The target is a GntR family transcriptional regulator from Bacillales, possibly a single domain of it: MPLPIHLAVDSPIPIYRQITDQLQELILSGILPQGTSLPSIRILAKELGCSVITTRRAYQDLEVAGLIQTRQGLGTFVANVNQEKQDSHRLSTVEKDLRKTIESSFRMGVSESTLTTLFTQVLQQVKTESSKQGGSSDE

The starting design is a 92-residue minibinder: SYRAELRFRIRVNQNDFRYNRRTLRALERGPERDTREGIKRQLEAAEGMLEDLKLMRKHFRALGETREVRKVNRKIRKAERKVRKYRRLARQ

Folding the sequences together gives this model.
Amino acid sequence: MPLPIHLAVDSPIPIYRQITDQLQELILSGILPQGTSLPSIRILAKELGCSVITTRRAYQDLEVAGLIQTRQGLGTFVANVNQEKQDSHRLSTVEKDLRKTIESSFRMGVSESTLTTLFTQVLQQVKTESSKQGGSSDE
Amino acid sequence: SYRAELRFRIRVNQNDFRYNRRTLRALERGPERDTREGIKRQLEAAEGMLEDLKLMRKHFRALGETREVRKVNRKIRKAERKVRKYRRLARQ
Repeated sequence: MPLPIHLAVDSPIPIYRQITDQLQELILSGILPQGTSLPSIRILAKELGCSVITTRRAYQDLEVAGLIQTRQGLGTFVANVNQEKQDSHRLSTVEKDLRKTIESSFRMGVSESTLTTLFTQVLQQVKTESSKQGGSSDE
Repeated sequence: SYRAELRFRIRVNQNDFRYNRRTLRALERGPERDTREGIKRQLEAAEGMLEDLKLMRKHFRALGETREVRKVNRKIRKAERKVRKYRRLARQ
């Protein structure tokens, strides 16, 4: 099955980094669990239409990061990713989305105090909606 | 379509080529250009440039774009000289 990697040719991000970033997201989000077999650098290069040097660079970076490992003669597999890395990735994702929303809000003229009030209100509303999903229990 | 897919792949290869060329130029101007590690990185960038150009040439040939093949062939000759240079230096 081809990996769901989509290259953006107009991006300032180099192709090897786009591959690395998208594979890292798939691994850290759990879409590609530990032990998943990955295509070889040559197969991936053919699938994506890039050089083998590019896919080799991407895999090398992922291996240095501890996200994949190569077993000689057996292929390349998703590594055992520790909880700290998964937690850090989750927080970074949330931070990125918050930054984008905050910057957009300031561009629209929303004040810091109004934004803080809205955040607190929305947070409590979402918490209440989640509790109702699980029933009316007090826990 | 087949032709649109080939044009997309050429753009991928052009993106990689530009990145590798930029990387090589930065390394050639940098403080580590004569170090063993710097020479290895220059070689890797030059090899990347050459592979990207060869993929572009393959796709331009398939599209019948002979003018673009000639332009890429000139770039390939330049990249081959760079690769030979850095391979020689890497063996020293």

The site joins two stretches of the target. One runs from a loop bearing Leu7, Val9, Ser11 and Pro14 into a helix with Ile15 and Tyr16. The other runs from helical Lys46 through a loop of Gly49, Cys50 and Ser51 into a helix with Val52, Ile53, Thr54 and Arg57.

All structures and effects here come from computational modelling of the interface, not from measurement. Each variant carries binder mutations made on the parent sequence, the best design so far.

Is N13L expected to raise or lower affinity?

Prediction: Raise it. Asn13, on the binder's first helix, hydrogen-bonds to the backbone of target Gly49, whereas leucine rests against target Cys50. The nonpolar contact may be worth more than the bond, even though binder Asp16 also loses contact with target Ile15. This variant becomes the parent sequence.

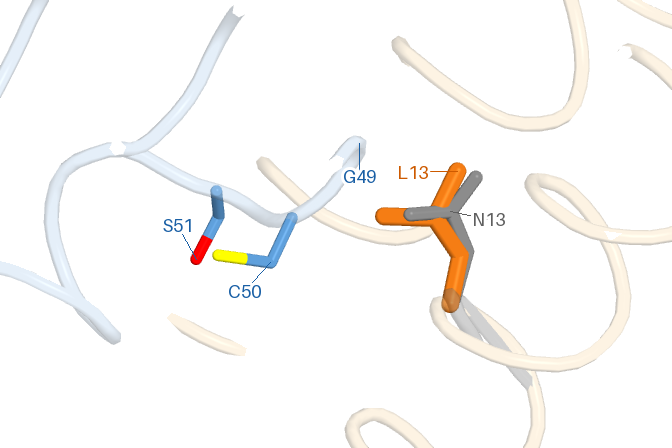
N13L beside target Gly49, Cys50 and Ser51, with the old side chain gray, the new one orange and target residues blue. These views use one predicted model apiece and draw its polar contacts as dashes; the description keeps to bonds found in a majority of the models.

Quick check on D16V with E51M: gain, loss, or wash?

Prediction: A large loss. Binder Asp16 hydrogen-bonds to target Thr54, while Glu51, on the binder's second helix, bonds to the backbone of target Val52 and Ile53. Neither nonpolar replacement can make these bonds, and the variant has no reliable modelled placement. Either mutation could be responsible.

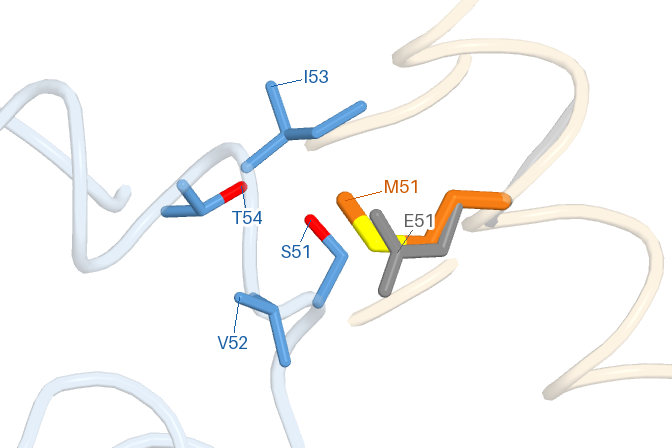
E51M, overlaid on the parent's pose, near target Ser51, Val52, Ile53 and Thr54.

Does predicted binding survive V12W intact?

Prediction: No, it weakens sharply. Binder Val12 nestles among target Leu7, Val9, Ile15 and Cys50. With tryptophan no convincing complex emerges, probably because this hydrophobic hollow is too small for a double ring.

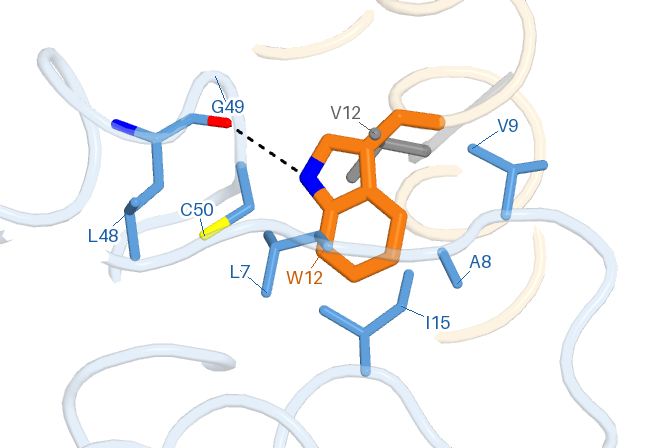
V12W among target Leu7, Val9, Ile15 and Cys50.

Is K54R expected to enhance or reduce affinity?

Prediction: Neither. This second-helix position makes no lasting target contact as lysine or arginine, and the charge is conserved. The parent sequence keeps lysine.

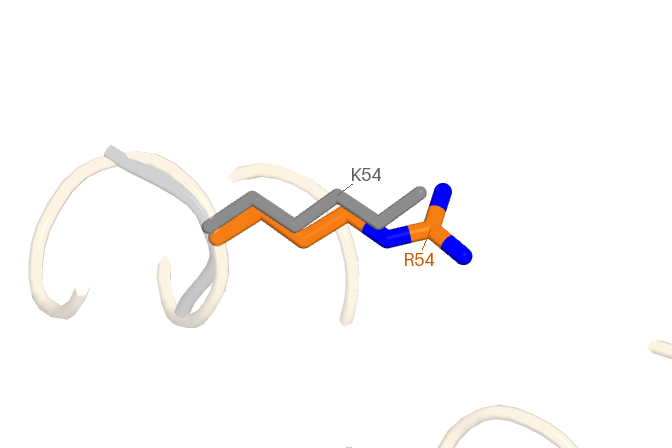
K54R, with no target residue near enough to show.

Is K40A a gain, a loss, or a wash?

Prediction: A wash. Neither side chain steadily engages the target from this second-helix position. Elsewhere, binder Tyr19 gains a hydrogen bond to target Arg57, without evident benefit. The mutation is not kept.

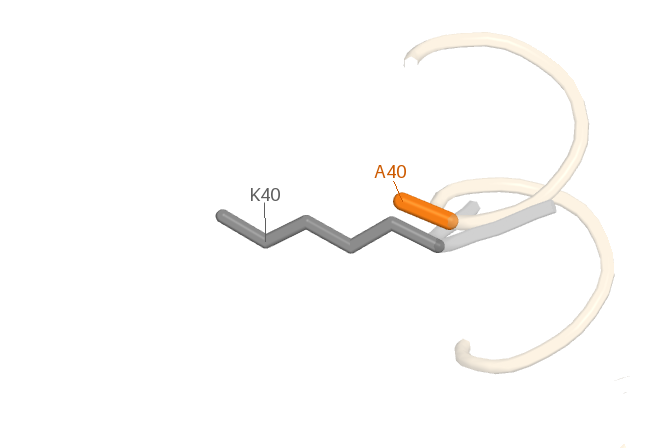
K40A, with no target residue in drawing range.

Does modelled binding hold up under D52L?

Prediction: No, it falls steeply. Binder Asp52 only grazes target Ser51, yet the leucine variant cannot be placed with confidence. So faint a contact does not explain the result.

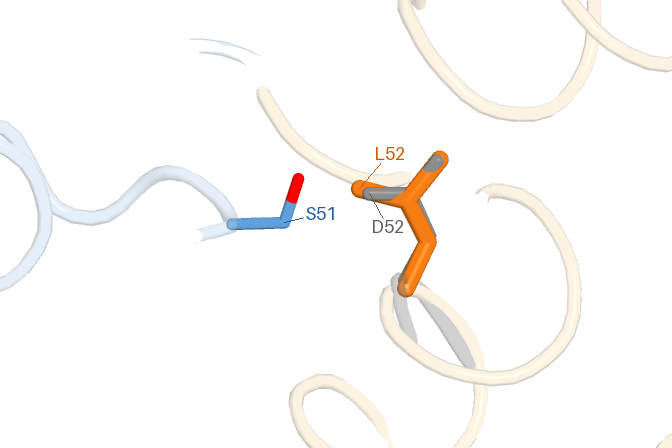
D52L, superimposed on the parent's pose, beside target Ser51.

Are F8Y and L13M together expected to raise or lower affinity?

Prediction: Lower it greatly. Binder Tyr8 retains phenylalanine's contact with target Val9 and adds a hydrogen bond to the backbone of target Leu7. Binder Met13 touches target Gly49 instead of Cys50. Losing Cys50 or accommodating the hydroxyl may be costly, but the effects cannot be separated.

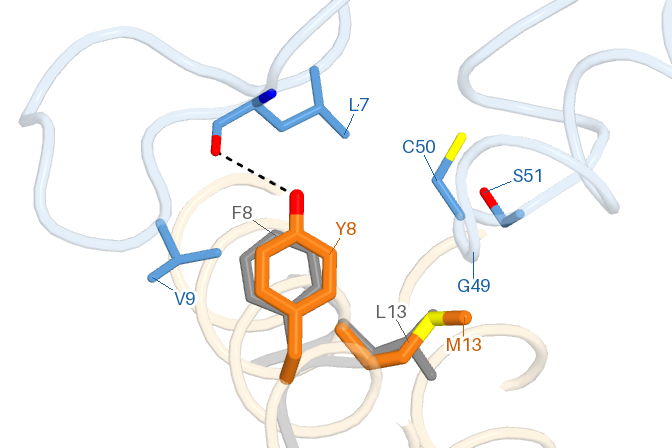
F8Y and L13M with target Leu7, Val9, Gly49 and Cys50.

Quick check on L55R: gain, loss, or wash?

Prediction: A heavy loss. Leu55, on the binder's second helix, lies against target Ser51. Arginine leaves the docking uncertain, perhaps because a long, charged side chain fits poorly against this loop.

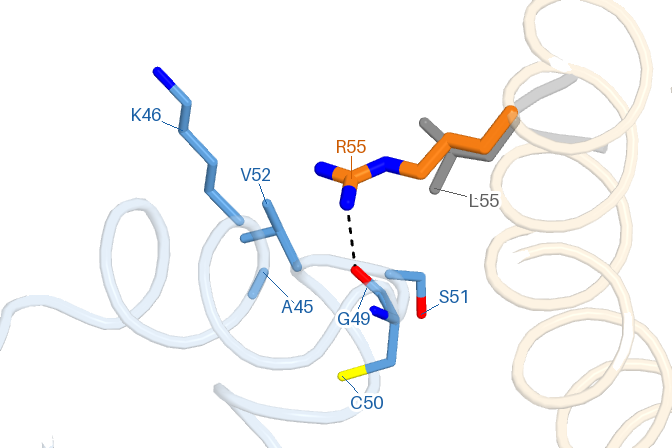
L55R near target Lys46, Gly49, Cys50 and Ser51.

Is binding predicted to survive R9A intact?

Prediction: No, it weakens greatly. Binder Arg9 touches target Gly49 and hydrogen-bonds to the backbone of target Lys46. Alanine keeps only the Gly49 contact, and binder Glu51 also loses its bond to target Ile53. Arginine's reach may help hold both binder helices in position.

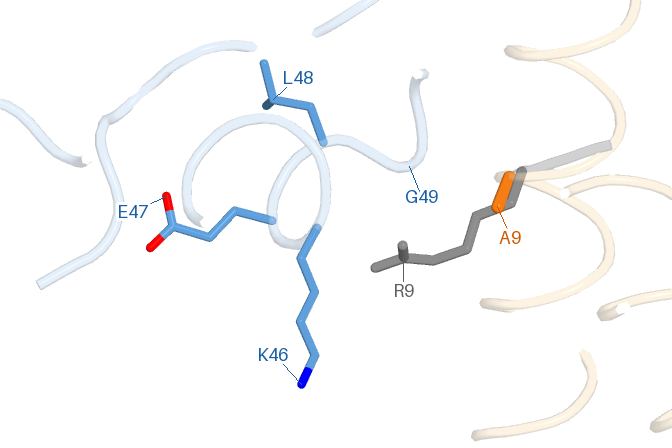
R9A beside target Lys46, Glu47, Leu48 and Gly49.

Is N15W expected to enhance or reduce affinity?

Prediction: Reduce it severely. Binder Asn15 hydrogen-bonds to the backbone of target Val9 and Ser11 and touches Ile15. The tryptophan variant has no dependable bound arrangement, suggesting limited room beside this target loop.

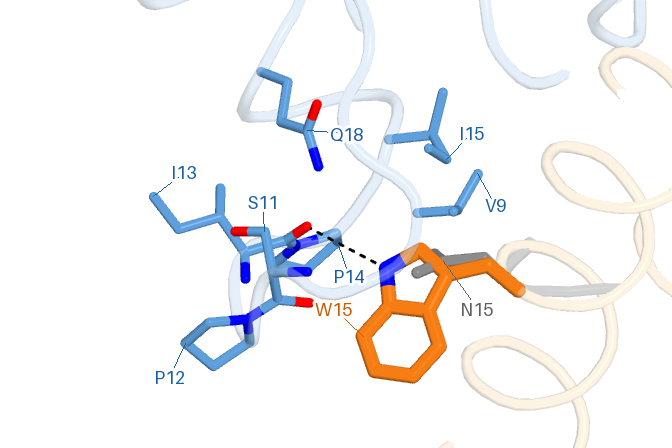
N15W near target Val9, Ser11, Pro14 and Ile15.

Does D16H bring a gain, a loss, or a wash?

Prediction: A large loss. Histidine replaces the binder aspartate that bonds to target Thr54, and the modelled complex becomes unreliable. As the earlier pair containing D16V also fares badly, a compact hydrogen-bond acceptor seems preferred here.

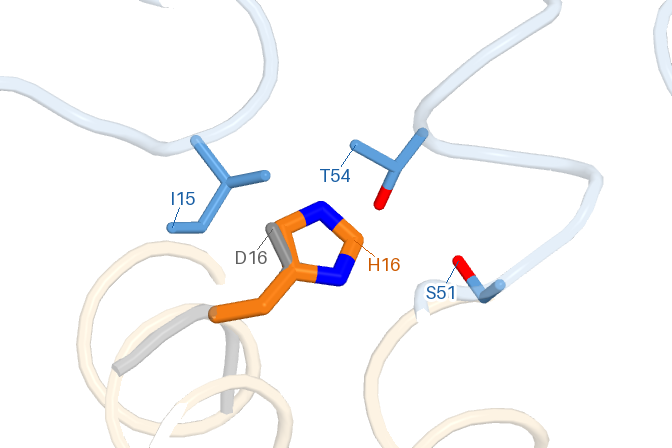
D16H, overlaid on the parent's pose, with target Ile15, Ser51 and Thr54.

Does predicted binding come through K58Q intact?

Prediction: Yes, essentially unchanged. Neither lysine nor glutamine contacts the target consistently from this second-helix position, so the charge appears dispensable. The parent sequence stays as it is.

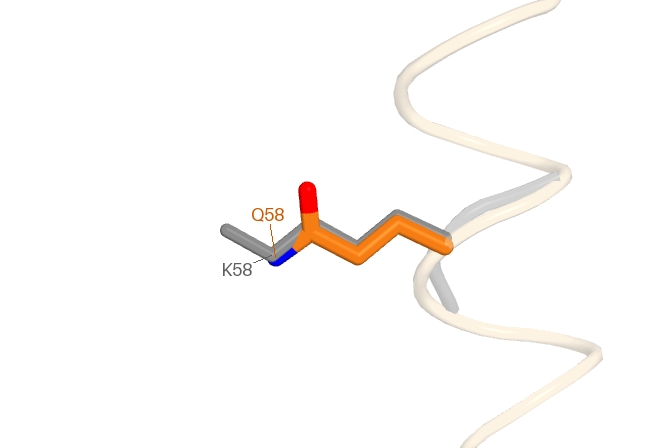
K58Q, with no target residue close enough to draw.

Is R9L expected to raise or lower affinity?

Prediction: Lower it sharply. Leucine cannot reproduce binder Arg9's hydrogen bond to the backbone of target Lys46, and no trustworthy placement results. Together with R9A, this suggests that nonpolar contact cannot replace that bond.

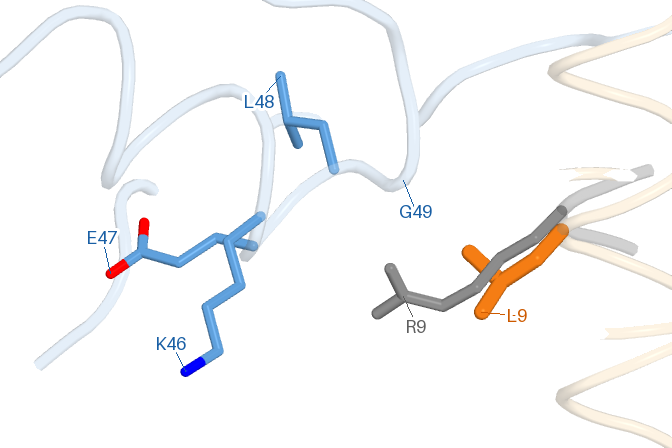
R9L alongside target Lys46, Glu47, Leu48 and Gly49.

Quick check on R11W with V12Q: gain, loss, or wash?

Prediction: A large loss. Binder Arg11 leans on target Val9 and forms a salt bridge with target Asp10, while binder Val12 fills the hydrophobic hollow. The variant's position on the target is unresolved. Removing the charge, burying a polar glutamine, or both could be responsible.

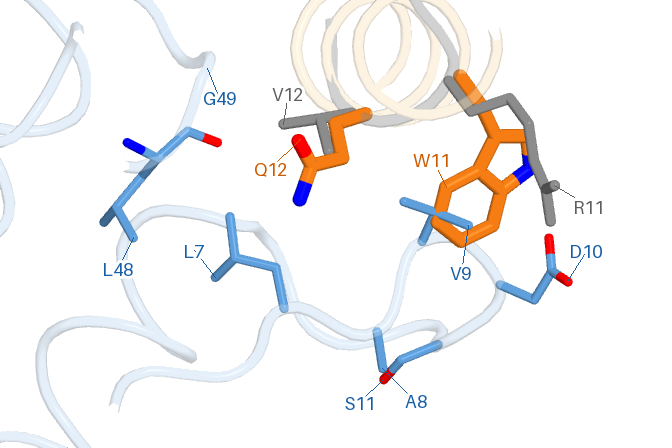
R11W and V12Q, laid onto the parent's pose, near target Leu7, Val9 and Asp10.

Does modelled binding survive N15Y intact?

Prediction: No, it weakens. Tyrosine keeps asparagine's contacts with target Ser11 and Ile15 but loses the backbone bond to Val9. Binder Phe8 also parts from target Val9, and binder Val12 from target Cys50, so the bulky ring may nudge the first helix away.

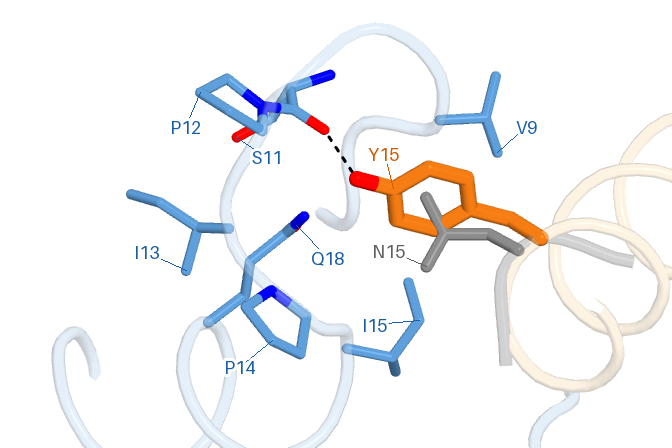
N15Y beside target Val9, Ser11, Pro14 and Ile15.

Are E5I and N15H together expected to enhance or reduce affinity?

Prediction: Enhance it greatly. Binder position 5 has no persistent target contact before or after. Binder His15 gives up asparagine's backbone bond to target Val9, keeps the Ser11 bond and Ile15 contact, and adds packing against Val9 and Pro14. A small polar ring may fit where larger ones do not, although E5I could also contribute and neither mutation is tested alone. Both are kept.

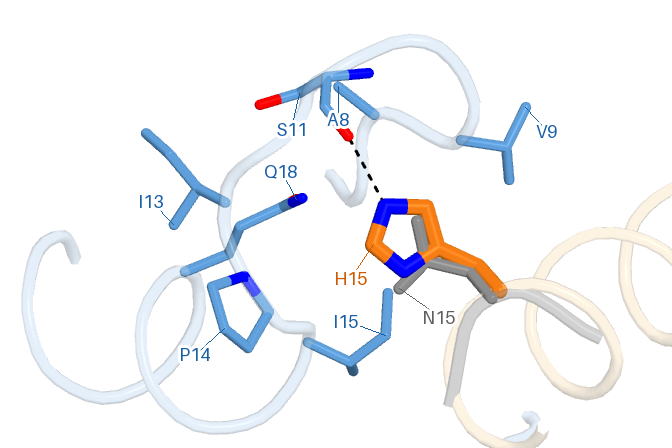
N15H among target Val9, Ser11, Pro14 and Ile15.

The best design combines E5I, N13L and N15H, has a confidently modelled interface, and is predicted to bind far better than the start: SYRAILRFRIRVLQHDFRYNRRTLRALERGPERDTREGIKRQLEAAEGMLEDLKLMRKHFRALGETREVRKVNRKIRKAERKVRKYRRLARQ

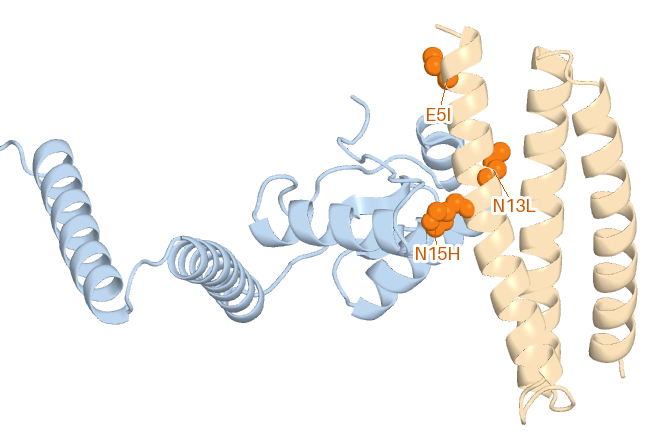
The final complex, with the target pale blue, the binder pale orange and side chains that differ from the start as orange spheres.

The predictions favor a first helix with closely fitted side chains: small, nonpolar Val12 among target Leu7, Val9 and Ile15, Leu13 against target Cys50, and a compact hydrogen-bonding residue at binder position 15, best seen as histidine alongside E5I. Binder Phe8 and Arg11 cover target Val9, and binder Tyr19 meets target Pro14 and Tyr16, though none of the three is tested alone.

They also favor keeping binder Arg9 as a long donor to the target's Lys46 backbone, Asp16 as an acceptor for target Thr54, and probably Glu51 for the backbone of target Val52 and Ile53. Binder Asp52 and Leu55 are best retained beside target Ser51. In the binder, they argue against bulky rings at 12 or 15, nonpolar residues at 9, histidine at 16, leucine at 52 and arginine at 55, while the mutations tried at 40, 54 and 58 make little difference.